Mutating a minibinder against tRNA-(Ms(2)io(6)a)-hydroxylase

The target is tRNA-(Ms(2)io(6)a)-hydroxylase.

Target sequence: MIKQQYADFATIENFLLCETPKQWIHKALANVELMLIDHAHCEMKAASSAMTYIYKHPDKYDLVTRMSKIAREELVHFEQVMRILKKRDIEYRAITASRYASQLIKAARTDKEGRFIDALIIGAYIEARSCERFAKIAPFLDEELQKFYNGLLESEKRHFTIYLHFAEKYSSVDIGKHIARIGEVEKELILSTDSEFRFHSGI

Starting minibinder: QVSKEEAFKELKESGKKFLKSLQEKRKKGEPQESLAKLQQETLKELFKNLPKYDDLAAEVVELMEAMQAAKNGDDSALEAFIAR

Predicted complex (target, then binder):
């Protein structure tokens, strides 16, 4: 039965409160090497974030088994980006993180359940924005990167769906207002001026 | 040093050149790979001068989107861009 388990791209676009600005696309195309380096860092952070659910919620069997799978998929994506960097003779290096994730986390509720649910909602926003940005920039990249980023879209849609599902499942209250509240913060981070270009930066 | 008006005229000329080459390749029945190669060559040329278009970021992206649509068979956005 089942089976409309994973969101399509239209659902992701409707979940987001704004489109990525054309100014970001222009900067990304001018900074493809930096985008790739930051993308590799983002995949590692996504894997780490998924692992914390396993550690913090061992009693939630469905959550921990799905987050284990997500973490493995994010590490595979990390390795794929690392191979692209090596092939292109691009040095993988430490860089400062985008403001995006840290500012979203600051919007989370402070009570134990609220922090947990809002972290899942934030995860859904991160996956949704990543999916939208991969889709928007892929047509203008070289053939290798175009195929790679188009190949990531299905996993981003799955991860978005999974994060949102668990936020809904484990919340004691309807999450609609928290989705909206976090979405306004996410929109502001995407549309406002940013000091540095990163994969999730503003303009 | 190039004015914003001169830079926009260059974008329109780039778009016009692409459209002409694309239409010629379609008339000859060239495969989709040939159209994609034309697009990639055009984007590489555009990207060499990307800082010139910093004040026209939206217009650069509009041109690129119009070129993509034209490659896929819909010339209307590119024709509109050139006519601006």
């Amino acid at each position: 039965m089942i089976k409309q388990q994973y969101a399509d791209f239209a659902t992701i676009e409707n979940f987001l409160l704004c489109e990525t600005p054309k100014q970001w696309i222009h900067k990304a195309l001018a900074n493809v090497e930096l985008m790739l380096i930051d993308h590799a860092h983002c995949e590692m952070k996504a894997a780490s974030s998924a692992m914390t659910y396993i550690y913090k919620h061992p009693d939630k069997y469905d959550l921990v088994t799905r987050m284990s799978k997500i973490a493995r998929e994010e590490l595979v994506h990390f390795e794929q980006v690392m191979r692209i960097l090596k092939k292109r003779d691009i040095e993988y290096r430490a860089i400062t993180a985008s403001r995006y994730a840290s500012q979203l986390i600051k919007a989370a509720r402070t009570d134990k359940e609220g922090r947990f649910i809002d972290a899942l909602i934030i995860g859904a926003y991160i996956e949704a924005r990543s999916c939208e940005r991969f889709a928007k920039i892929a047509p203008f990249l070289d053939e290798e990167l175009q195929k790679f980023y188009n190949g990531l879209l299905e996993s981003e849609k799955r991860h978005f769906t999974i994060y949102l599902h668990f936020a809904e499942k484990y919340s004691s209250v309807d999450i609609g207002k928290h989705i909206a509240r976090i979405g306004e913060v996410e929109k502001e981070l995407i549309l406002s001026t940013d000091s540095e270009f990163r994969f999730h930066s503003g303009i | 040093q190039v004015s914003k008006e001169e830079a926009f005229k260059e974008l329109k000329e780039s778009g016009k050149k692409f459209l002409k080459s694309l239409q010629e390749k379609r008339k000859k029945g060239e495969p989709q790979e040939s159209l994609a190669k034309l697009q990639q060559e055009t984007l590489k040329e555009l990207f060499k001068n990307l800082p010139k278009y910093d004040d026209l970021a939206a217009e650069v992206v509009e041109l690129m989107e119009a070129m993509q649509a034209a490659k896929n068979g819909d010339d209307s956005a590119l024709e509109a861009f050139i006519a601006r």

Every structure and outcome here comes from computer prediction, and no affinity has been measured.

The first mutant, Q40F, ranks worse than the starting design. Gln40, on the binder's second helix, makes a hydrogen bond to the backbone of the target's Leu141, in a loop. Phenylalanine's side chain cannot make that bond, which may explain the drop, though the mutant cannot be placed reliably enough to read its contacts.

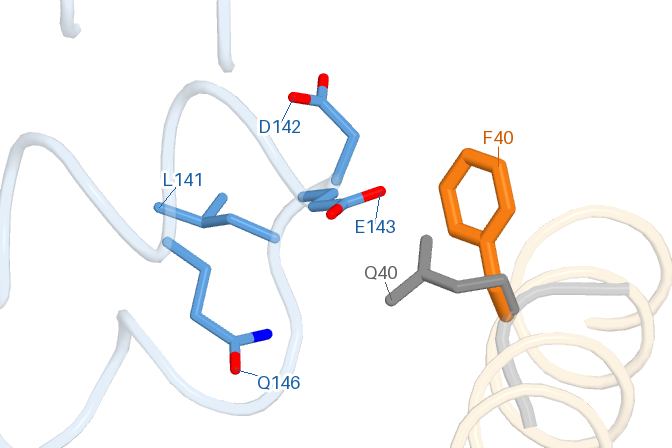
Q40F laid onto the earlier design's pose near the target's Leu141, Asp142, Glu143 and Gln146, with the old side chain gray, the new one orange and target residues blue. The close-ups each come from a single predicted structure, whose polar contacts are dashed; the text follows the consensus of the predictions, so the two can differ.

L50N with A57Y is expected to be a far weaker binder. Leu50, on helix 2, lies against the target's His26, Leu29 and Ala30, while Ala57, on helix 3, meets the target's Gln23 and His26. Asparagine may be too polar for the first spot, or tyrosine too bulky for the second. The modelled complex is too uncertain to tell.

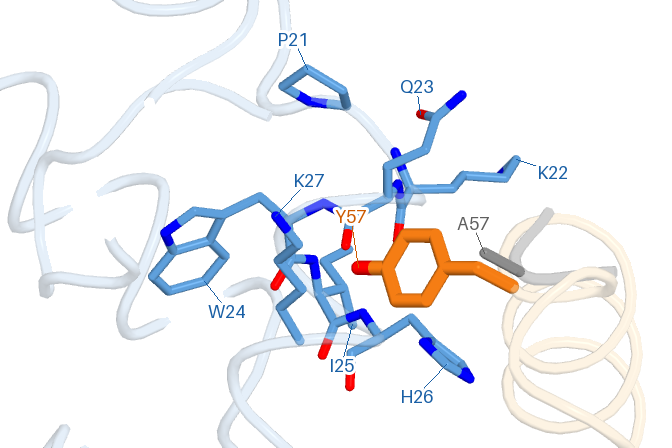
A57Y laid onto the earlier design's pose, beside target residues Pro21 through Lys27.

Pairing D54A with Q68N ranks far worse too. The binder's Asp54, in a loop, only grazes the target's His26, and Gln68, on helix 3, rests on the target's Pro139. These modest contacts do not explain so large a fall, and the mutant yields no trustworthy arrangement to inspect.

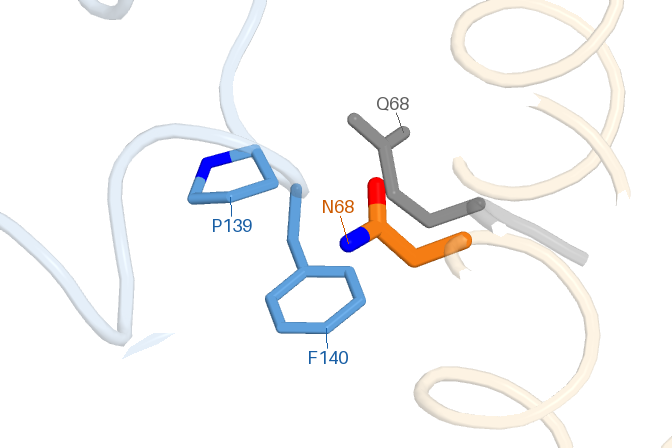
Q68N with the target's Pro139 and Phe140.

A58V ranks better and becomes the running best. On helix 3, alanine touches only the target's Lys22, whereas valine reaches Gln23 as well. Both target residues have polar tips on hydrocarbon stems, and valine's extra methyl groups probably cover more of those stems.

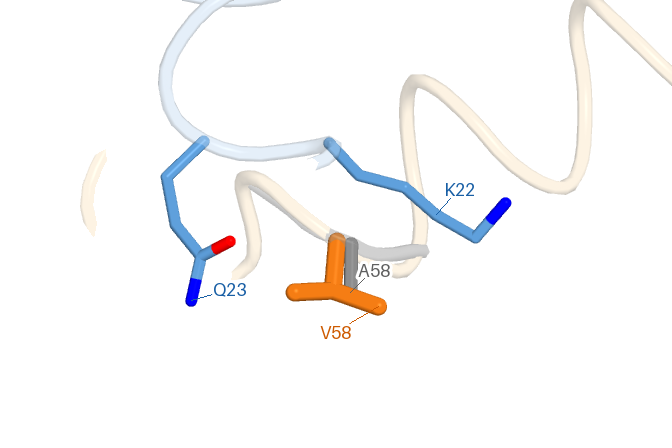
A58V beside the target's Lys22 and Gln23.

L43F leaves the ranking about where it was, so Leu43 stays. Leucine and phenylalanine at this helix 2 position both lean on the target's Phe140. Either hydrophobic side chain seems to serve, and the ring finds no new partner.

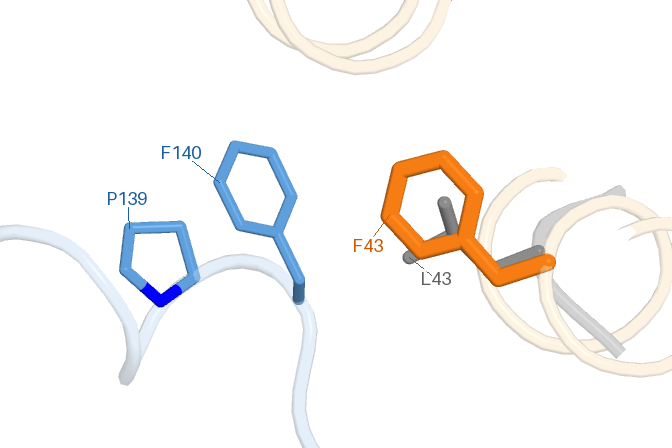
L43F near the target's Pro139 and Phe140.

E79K also makes little difference and is not kept. Neither glutamate nor lysine at this spot on helix 4 keeps up any contact with the target, which is probably why reversing the charge goes unnoticed.

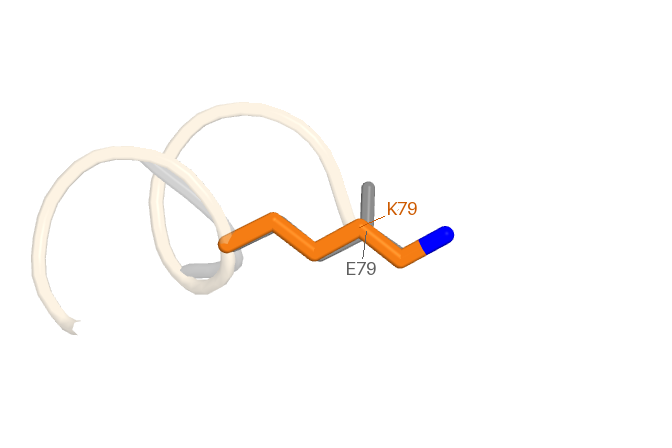
E79K, with no target residue close enough to be drawn.

With V60S and Q68N together, the design is expected to be a far stronger binder, and both mutations join the running best. On helix 3, Val60 simply sat against the target's His26, but Ser60 forms a hydrogen bond to it, and the binder's Asp54 now does too. Histidine's ring can donate and accept hydrogen bonds, so polar neighbours plausibly suit it. Asn68, shorter than glutamine, just brushes the target's Pro139 and Phe140. Neither mutation is tested alone, so the credit belongs to the pair. Q68N also appeared in the poorly ranked mutant with D54A, so its company seems to matter.

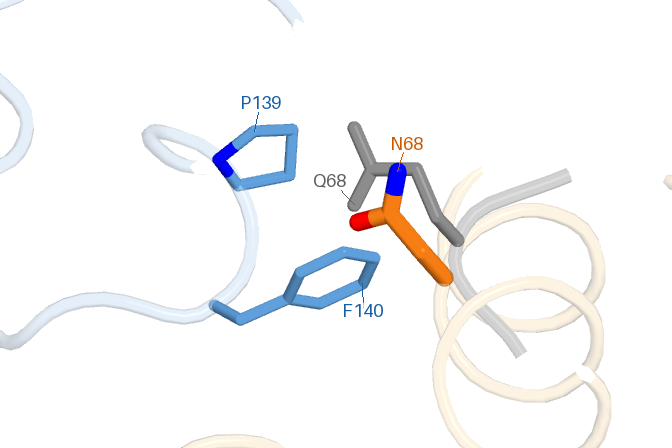
Q68N beside the target's Pro139 and Phe140.

V58H plus V61D ranks far worse than the running best. The binder's Val61, on helix 3, nestles among the target's Lys22, Ile25 and His26, but aspartate retains only Lys22. His58 loses the target's Gln23 and hardly reaches Lys22. The whole binder shifts: its Glu33 meets the target's Glu143 and its Gln39 engages Pro139 and Phe140, while its Gln40 loses the bond to Leu141 and its Leu50 leaves Leu29 and Ala30. A charge in a hydrophobic nook is a plausible cause, although histidine may contribute.

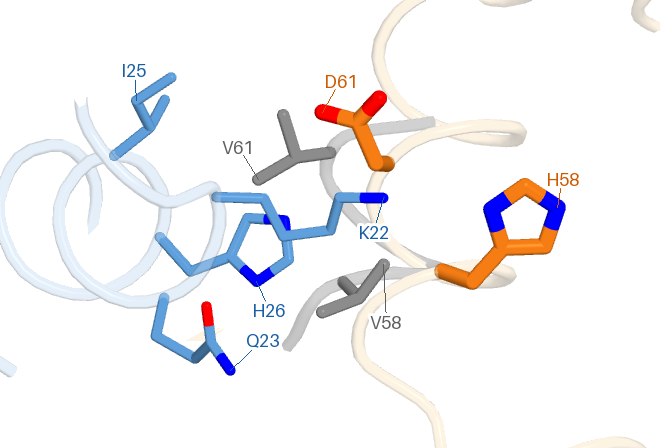
V61D and V58H with the target's Lys22, Gln23, Ile25 and His26.

F47R ranks better and is carried into the running best. Phe47, on helix 2, lay against the target's Leu29. Arginine instead makes a hydrogen bond to the backbone of the target's Phe140, and the binder's Gln40 gains contact with the target's Asp142. A long side chain tipped with hydrogen bond donors is well suited to reaching a backbone carbonyl, and that seems worth more here than the lost hydrophobic contact.

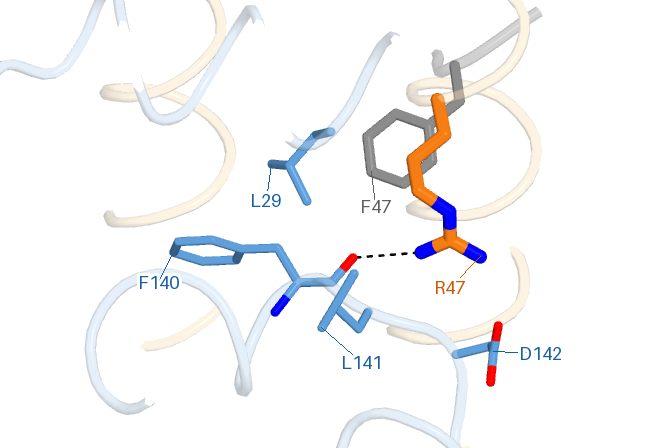
F47R among the target's Leu29, Phe140, Leu141 and Asp142.

V61N is expected to be a much weaker binder. Asparagine still touches the target's Lys22 and Ile25, and even bonds to the Lys22 backbone, but it lets go of His26. The binder's Asp54 also loses its bond to His26, and its Val58 comes away from Lys22 and Gln23. A new contact between the binder's Pro51 and the target's Ala30 does not make up for this. Valine's branched, nonpolar shape appears to seat this whole stretch of the binder.

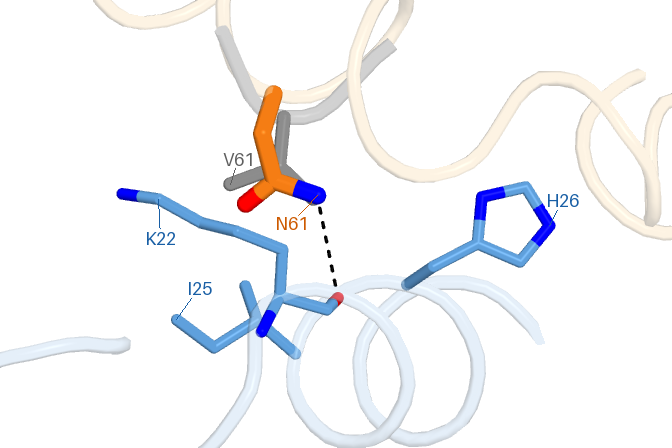
V61N beside the target's Lys22, Ile25 and His26.

Q39E ranks about level with the running best and is set aside. Glutamine and glutamate at this helix 2 position both merely skim the target's Pro139, so the added charge seems to have little to act on.

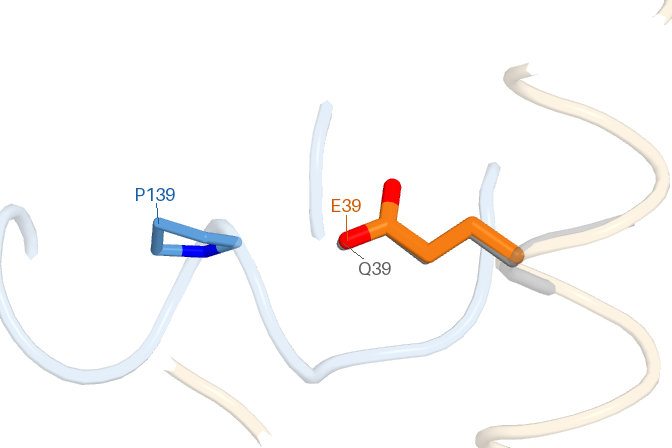
Q39E near the target's Pro139.

The mutant M64V ranks worse. The binder's Met64, on helix 3, spans the target's Leu29 and Phe140, but the shorter valine reaches only Phe140. Other contacts appear: the binder's Arg47 touches Leu29, its Pro51 touches Ala30, and its Gln40 bonds to the backbone of Glu143. The drop despite these gains suggests that methionine's long, flexible chain matters for filling the space between two target helices.

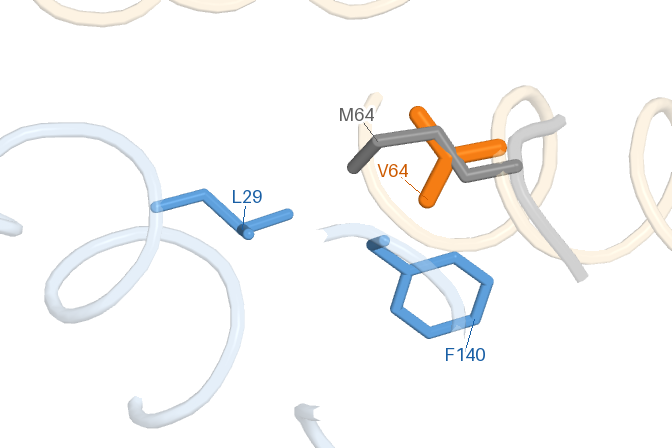
M64V with the target's Leu29 and Phe140.

Q39I combined with L43T is expected to be a weaker binder. Ile39 gives up the faint contact with the target's Pro139. Thr43 still meets the target's Phe140, and the binder's Gln40 gains a bond to the target's Glu143 backbone. Threonine is smaller and more polar than leucine and may cover the ring less well, but the two mutations are not separated.

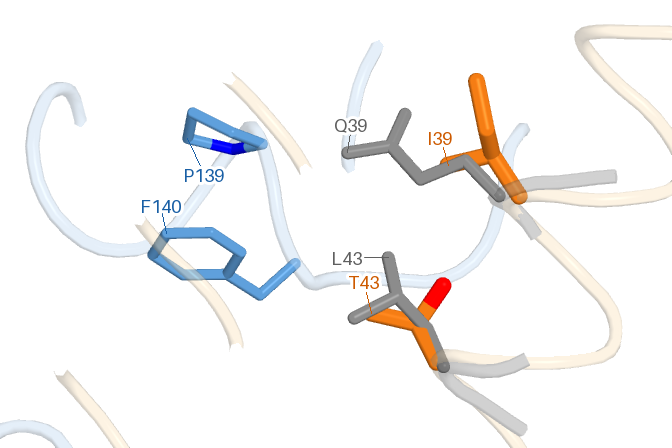
L43T and Q39I near the target's Pro139 and Phe140.

Q39L brings no real change in rank, and Gln39 remains. Leucine loses the light touch on the target's Pro139 at no apparent cost. That hints that L43T was the costlier half of the previous pair, though isoleucine need not behave like leucine.

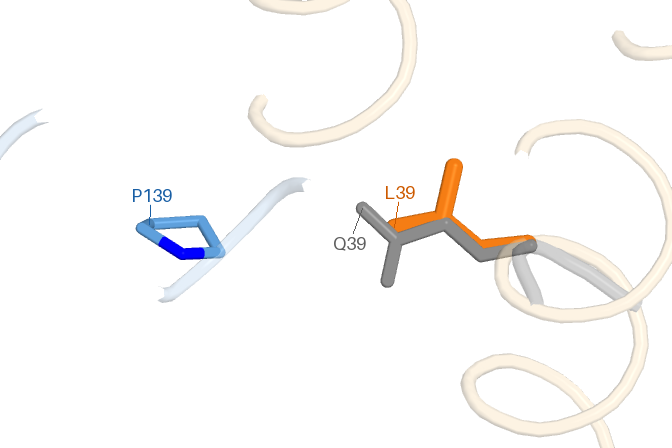
Q39L near the target's Pro139.

D54S ranks much the same as the running best, which keeps Asp54. Serine makes only glancing contact with the target's His26 where aspartate made a hydrogen bond, and the binder's Ser60 loses its bond to His26 too. These bonds thus look dispensable, and may not be the reason for the earlier gain from V60S with Q68N.

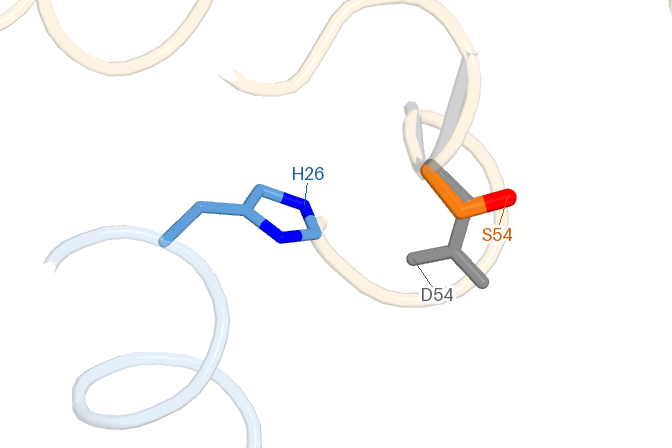
D54S beside the target's His26.

L50V with V61A ranks far worse. Val50 keeps the target's His26 and Ala30, but loses Leu29 and the backbone hydrogen bond that Leu50 makes to His26 in the running best. Ala61 holds only the target's Lys22, which the binder's Val58 no longer touches. Both side chains stay nonpolar but shrink, so unfilled space is a likely cause, with each mutation's share unknown.

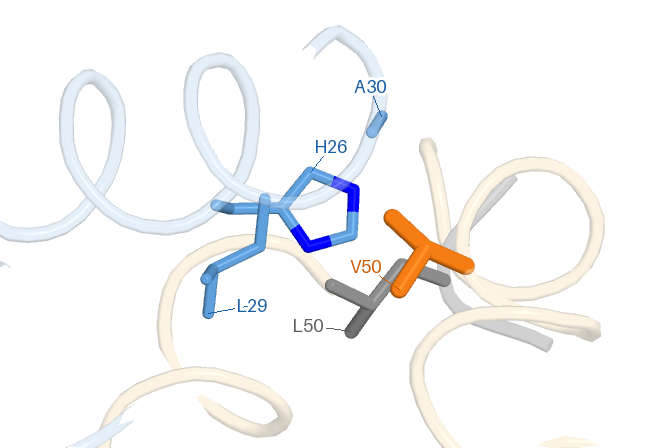
L50V with the target's His26, Leu29 and Ala30.

The best design overall carries F47R, A58V, V60S and Q68N. It ranks far better than the start, and its interface is predicted with confidence.

Final sequence: QVSKEEAFKELKESGKKFLKSLQEKRKKGEPQESLAKLQQETLKELRKNLPKYDDLAVESVELMEAMNAAKNGDDSALEAFIAR

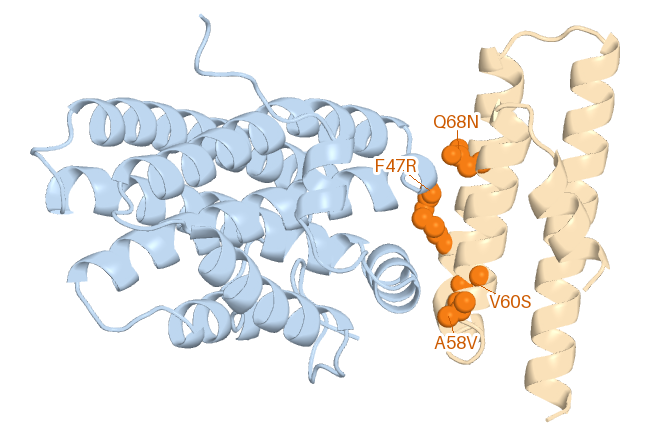
The whole final complex, with the target pale blue, the binder pale orange and side chains that differ from the start as orange spheres.

The predictions favor a binder whose second and third helices cover two parts of this target: the helix from Lys22 to Ala30, and Pro139 and Phe140 with the loop that follows. They favor well-fitted hydrophobic side chains at the centre. The binder's Val61 sits among the target's Lys22, Ile25 and His26, its Val58 covers Lys22 and Gln23, and its Met64 bridges Leu29 and Phe140. Leucine or phenylalanine suits binder position 43. Leu50 and the small Ala57 look worth keeping, though they were only changed in pairs.

Among polar residues, the predictions favor the binder's Gln40 and Arg47, which bond to the target's backbone at Leu141 and Phe140, and Ser60 together with Asn68. The binder's Glu65 keeps a modelled salt bridge to the target's Lys22, but its value is untested. Binder positions 39 and 79 look tolerant, and 54 accepts serine. The changes to avoid are an aromatic ring at 40, a shorter side chain at 64, probably a small polar one at 43, and above all replacing Val61, since every mutant that does so ranks far worse.